# Fitting a helical minibinder to ribosome-binding factor A

The site on ribosome-binding factor A from Pseudomonadota posed a problem of mixed chemistry. Exposed hydrophobic side chains lay among acids, lysines and neutral polar groups, so a binder had to cover nonpolar surface without stranding the polar groups beside it. The starting design, an 81-residue minibinder, faced this site with its second and third helices.

Target sequence: MSHPRDFKIAKQLKNCISEFFLIHADAPSVVIDEVIMTDRKNAQILYRLSHDMVETESSISDTHHKIEGSLAQARKFIAQELNLKAIPRLNFSILIDNDQ

Starting binder: MNYNKPIDEIIKAMKKSKMSKKRVRRIKKALKKKAGNKKALRKALHGLKRLVQQMMDDDDNPEDYEELIEALEEFIDELEQ

All structures here were predicted, and every shift in binding was calculated from them rather than measured. Each variant was compared with the parent, the best design up to that point. Residues belong to the binder unless assigned to the target.

## 1. A44G and L51F

In helix 3, A44 grazed target L22, while L51 lay against target N15 and E19. Together, A44G and L51F were predicted to impair binding. F51 reached target S18, E19 and L22, but D58 lost its hydrogen bond to target N15. The ring may have nudged the helix, or glycine may have loosened it. The starting design remained the parent.

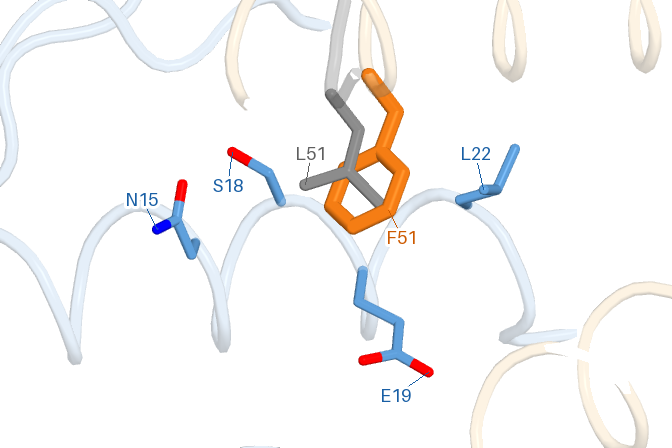
L51F beside target N15, S18, E19 and L22, with the old side chain gray, the new one orange and target residues blue. Each close-up shows one of several predicted models, with close polar atoms joined by dashes; the text counts only contacts that most of the models share.

## 2. A44F and M55L

A44F enlarged the alanine near target L22, and M55L replaced a methionine that only brushed target N15. The modelled interface improved, and this variant became the parent. F44 covered target L22 and I23, L55 settled against target N15, and K34 gained a salt bridge to target D26. Burying the hydrophobic pair under a ring was a plausible source of the gain, though neither change was tested alone.

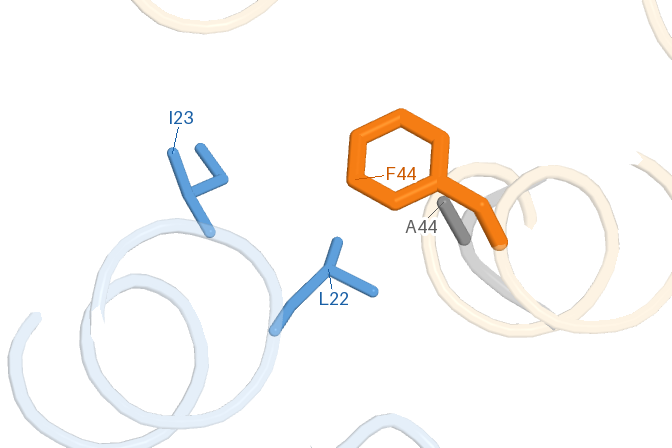
A44F with target L22 and I23.

## 3. E67V and A71L

E67V and A71L added hydrophobic side chains to helix 4, where neither original residue had a stable contact with the target. Predicted binding was essentially unchanged. The replacements also lay out of reach, probably explaining the indifference, and were not kept.

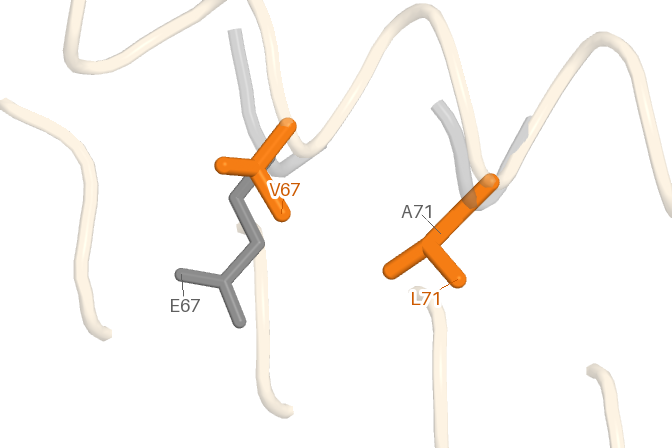
E67V and A71L, with no target residue near enough to draw.

## 4. R26I, K43A, F44W and L51M

R26, in helix 2, formed salt bridges with target E19 and E81 and leaned on target H24 and F77. K43 skimmed target P28 and D52, F44 covered target L22 and I23, and L51 met target E19 and L22. The combination was strongly disfavored by the calculation. I26 touched target I23 but could not pair with the acids, a likely cost. W44 hydrogen-bonded to target D26 but left I23, while A43 and M51 kept their predecessors' neighbors.

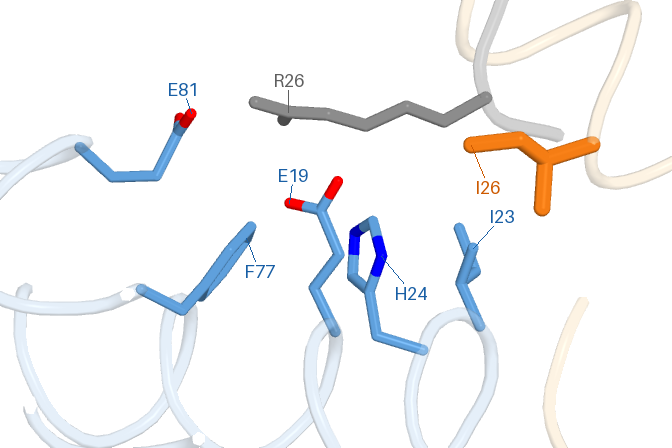
R26I among target E19, I23, H24, F77 and E81.

## 5. R50W and D58Y

Both changes put aromatics on helix 3. R50 had hydrogen-bonded to the backbone of target P28 and rested on target V31; D58 had touched target K11 and hydrogen-bonded to target N15. The modelled interaction became much weaker. W50 bonded to the backbone of target I32 and Y58 to target Q12, but Q54 lost its bonds to target N15 and S18. The bulky rings seemed to gain contacts at the expense of the existing polar network.

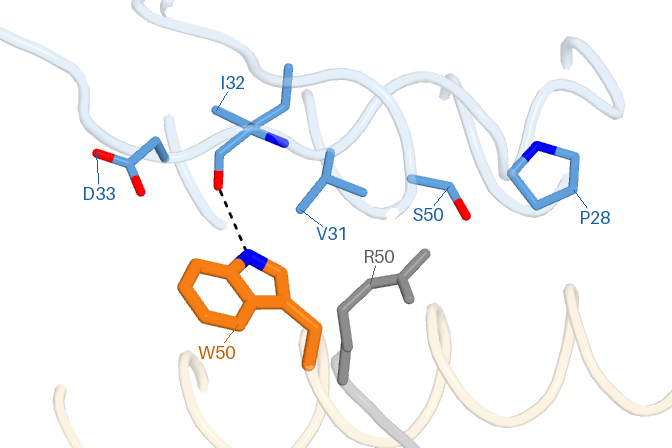
R50W near target P28, V31 and I32.

## 6. R26N and R50Y

These changes removed the arginine bridging target E19 and E81 and the one bonded to the backbone of target P28. Predicted binding was reduced. N26 retained only target H24, while Y50 stayed on target V31 and bonded to the backbone of target I32. Asparagine, short and neutral, probably could not stand in for arginine between the acids.

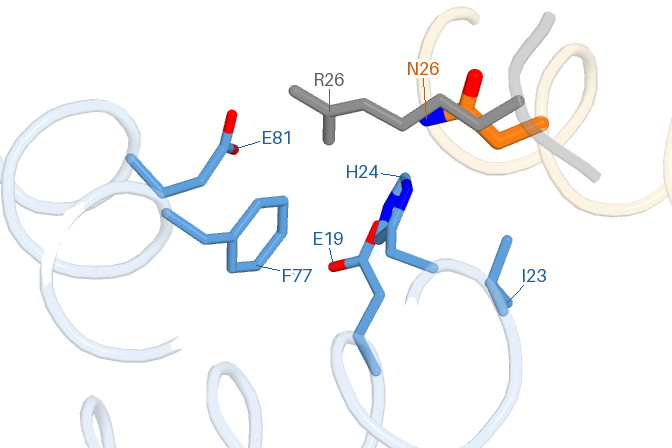
R26N with target E19, H24, F77 and E81.

## 7. K22A, R23W, I27K and F44I

In helix 2, K22 lay at the fringe of target E81, R23 paired with target E19, and I27 touched target I23. F44 covered target L22 and I23. With all four replaced, the modelled interface deteriorated sharply, and the binder could not be placed reliably. Losing a salt bridge while putting a charge beside hydrophobic surface may have contributed, but there were no trustworthy contacts to check.

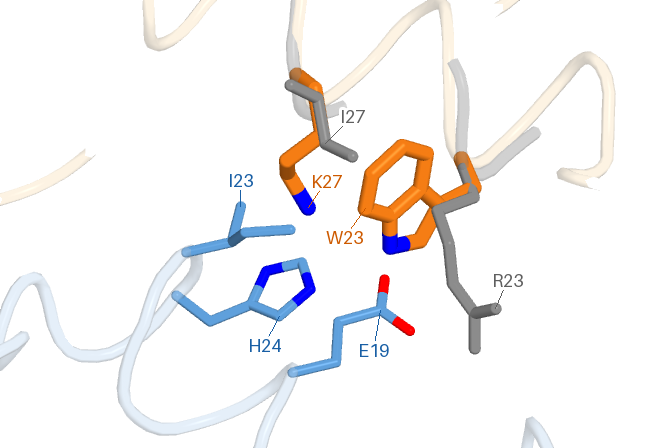
I27K and R23W laid onto the parent's pose, near target E19, I23 and H24.

## 8. R26K, A30E, L48A and R50K

Lysines replaced R26, between the target glutamates, and R50, at the target P28 backbone. A30E altered a residue just reaching target I23, and L48A trimmed one resting on target L22. These changes were predicted to impair binding severely. K26 hydrogen-bonded to target H24 but formed neither salt bridge, and K50 lost the backbone bond, suggesting that charge alone could not replace arginine's branched donor group. E30 also approached the like-charged target D26, and A48 largely withdrew from target L22.

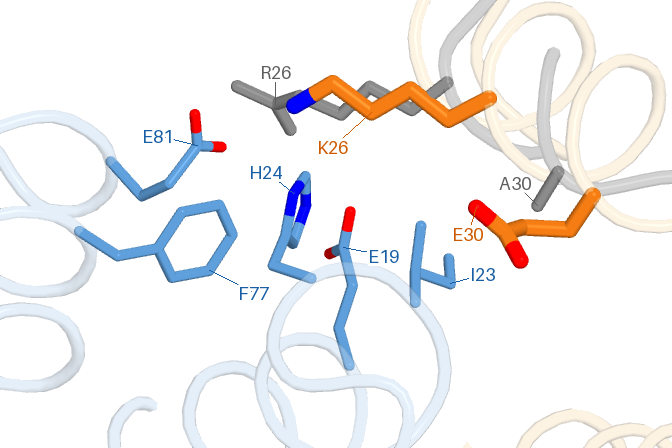
R26K and A30E with target E19, I23, H24, F77 and E81.

## 9. Q54N and L55M

Q54 lay along target K14 and hydrogen-bonded to target N15 and S18, with L55 also against N15. Q54N shortened the first, and L55M restored the original methionine. The calculation disfavored the pair. Both new residues made only glancing contact. Asparagine carries the same amide as glutamine, but one methylene less apparently left it short of its partners.

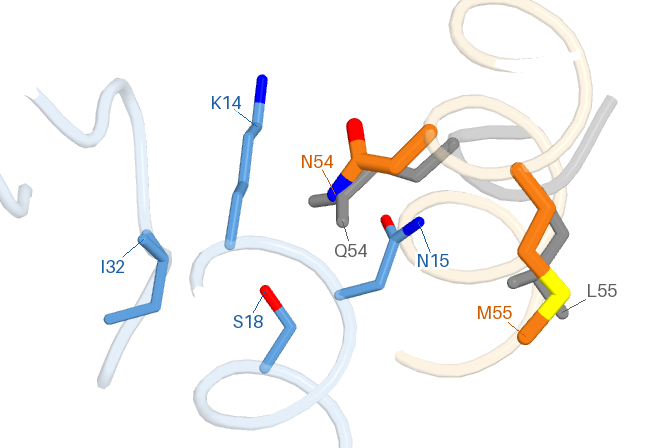
Q54N and L55M near target K14, N15 and S18.

## 10. Q54Y and D58K

Q54 and D58 both hydrogen-bonded to target N15, and D58 also touched target K11. After Q54Y and D58K, predicted binding fell steeply. Y54 rested on target N15 and bonded to the backbone of target K11, while K58 made no lasting contact, perhaps repelled by that lysine. Neither preserved the hydrogen bonding to target N15.

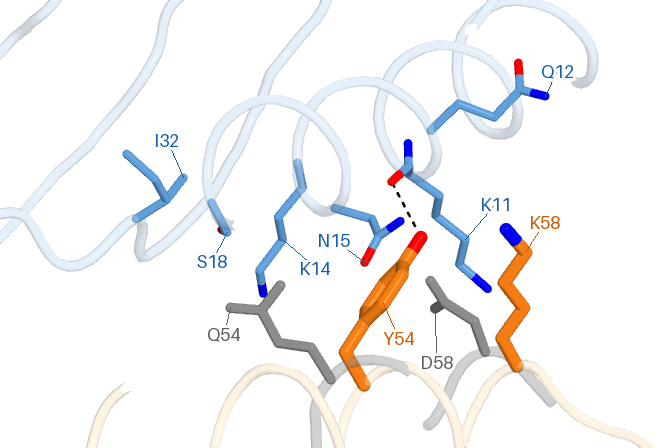
Q54Y and D58K near target K11, K14, N15 and S18.

## 11. R23Y, R26Q, G47K and R50F

R23 and R26 supplied the salt bridges to target E19, G47 sat just within reach of target L22, and R50 held the target P28 backbone. The modelled interaction was far weaker with these changes, and no dependable binding arrangement emerged. Loss of the arginines was a plausible cause, as was crowding by lysine where glycine had been.

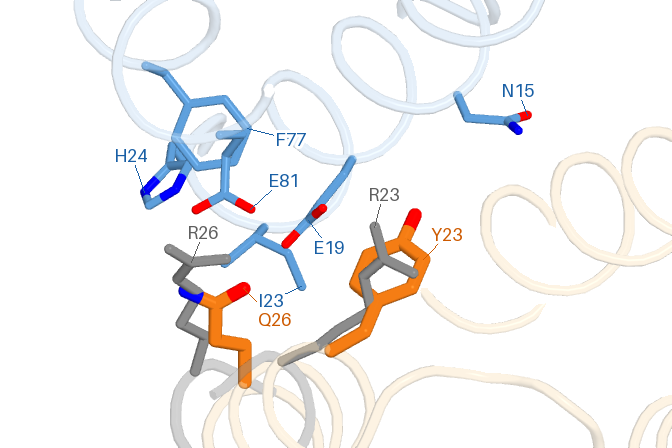
R26Q and R23Y with target N15, E19, H24, F77 and E81.

## 12. K22R, R26K, I27V and Q54E

These chemically conservative changes involved K22 near target E81, R26 between target E19 and E81, I27 on target I23, and Q54 at target K14, N15 and S18. The modelled interface deteriorated markedly. R22 paired with target E81, E54 paired with target K14, and V27 kept its contact. However, K26 again missed both acids and E54 lost glutamine's hydrogen bonds, losses that the new salt bridges apparently could not offset.

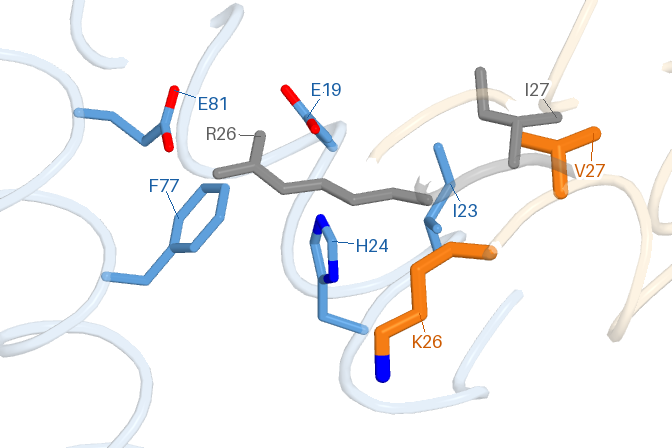
R26K and I27V with target E19, I23, H24, F77 and E81.

## 13. K43R and Q54E

K43R altered the lysine skimming target P28 and D52, while Q54E charged the glutamine bonded to target N15 and S18. Predicted binding was greatly reduced. R43 gained a salt bridge to target D52, and E54 still bonded to target S18. Yet E54's bond to target N15 was gone, as were the contacts of L55 with target N15 and R50 with the target P28 backbone. Glutamine can both donate and accept hydrogen bonds whereas a carboxylate only accepts, which may have mattered here.

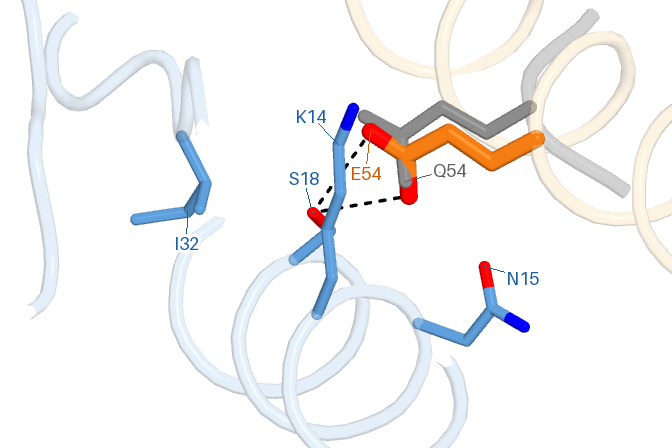
Q54E with target K14, N15 and S18.

## 14. K18S, L41F, D58S and I69V

K18 in a loop, L41 in helix 3 and I69 in helix 4 made no persistent target contact; D58 met target K11 and N15. This set was favored by the calculation and became the parent. S58 preserved the contact with target K11 and the bond to N15, so these did not require an acid. The other replacements stayed off the interface. Elsewhere, R23 gained a salt bridge to target E81 and K43 one to target D52, while A30 took over from I27 against target I23. A subtle repositioning was possible, but the contacts did not reveal which change was responsible.

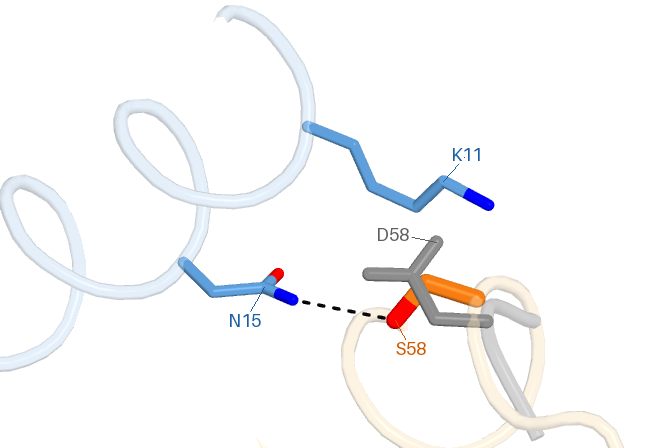
D58S with target K11 and N15.

## 15. R23Y, R26G, F44I and R50E

R23 and R26 now both bridged target E19 and E81, F44 covered target L22 and I23, and R50 bonded to the target P28 backbone. The calculation heavily disfavored replacing them and gave no credible placement. Both ionic and hydrophobic anchors were probably compromised, and glutamate at position 50 could not donate to a backbone carbonyl.

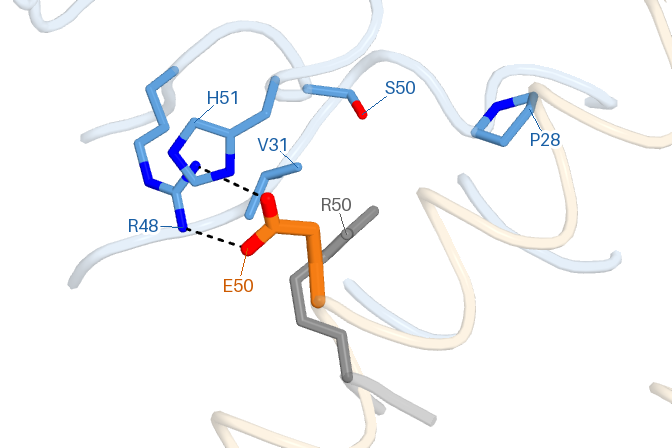
R50E near target P28, V31 and R48.

## 16. K34M, F44Y, R50L and L51S

K34 paired with target D26, F44 covered target L22 and I23, R50 met target P28 and V31, and L51 spanned target S18, E19 and L22. The modelled interaction weakened drastically, leaving the binder's position uncertain. The changes made the residues over target L22 more polar and stripped charge from their surroundings, which may have reversed the pattern the site preferred.

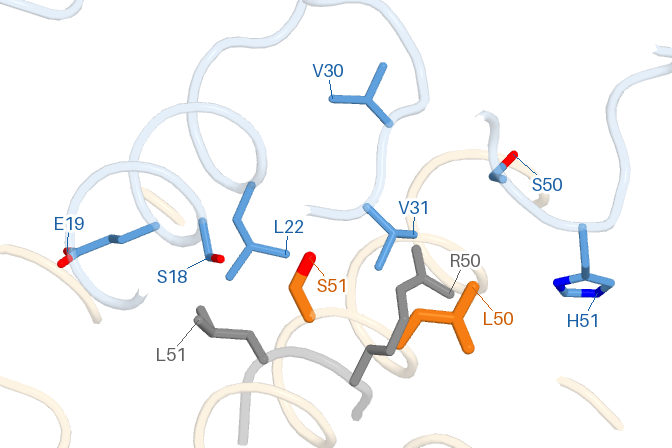
L51S and R50L near target S18, E19, L22 and V31.

## What this target wants from a binder

Variant 14 was the best design, combining A44F and M55L with K18S, L41F, D58S and I69V. Its predicted binding was much improved over the start, and its interface was modelled with confidence.

Final binder: MNYNKPIDEIIKAMKKSSMSKKRVRRIKKALKKKAGNKKAFRKFLHGLKRLVQQLMDSDDNPEDYEELVEALEEFIDELEQ

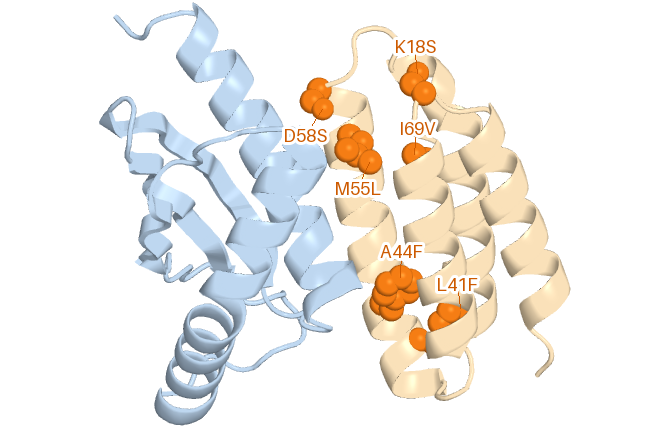
The final complex, with the target pale blue, the binder pale orange and side chains that differ from the start as orange spheres.

The predictions favored a hydrophobic center, with F44, L48 and L51 over target L22, and F44 and A30 against target I23. Around it they favored arginines at 23 and 26 for target E19 and E81, lysines at 34 and 43 for target D26 and D52, and arginine at 50 for the target P28 backbone and V31. Along target K11, K14, N15 and S18, they preferred glutamine at 54, leucine at 55 and a small hydrogen-bonding residue such as serine at 58.

Every variant that replaced R26, R50 or Q54 was disfavored, even with close chemical relatives, although changes always came in groups and individual costs remained inferences. The predictions also argued against long or bulky residues at 58, an acid beside target D26, and trading established hydrogen bonds for new contacts.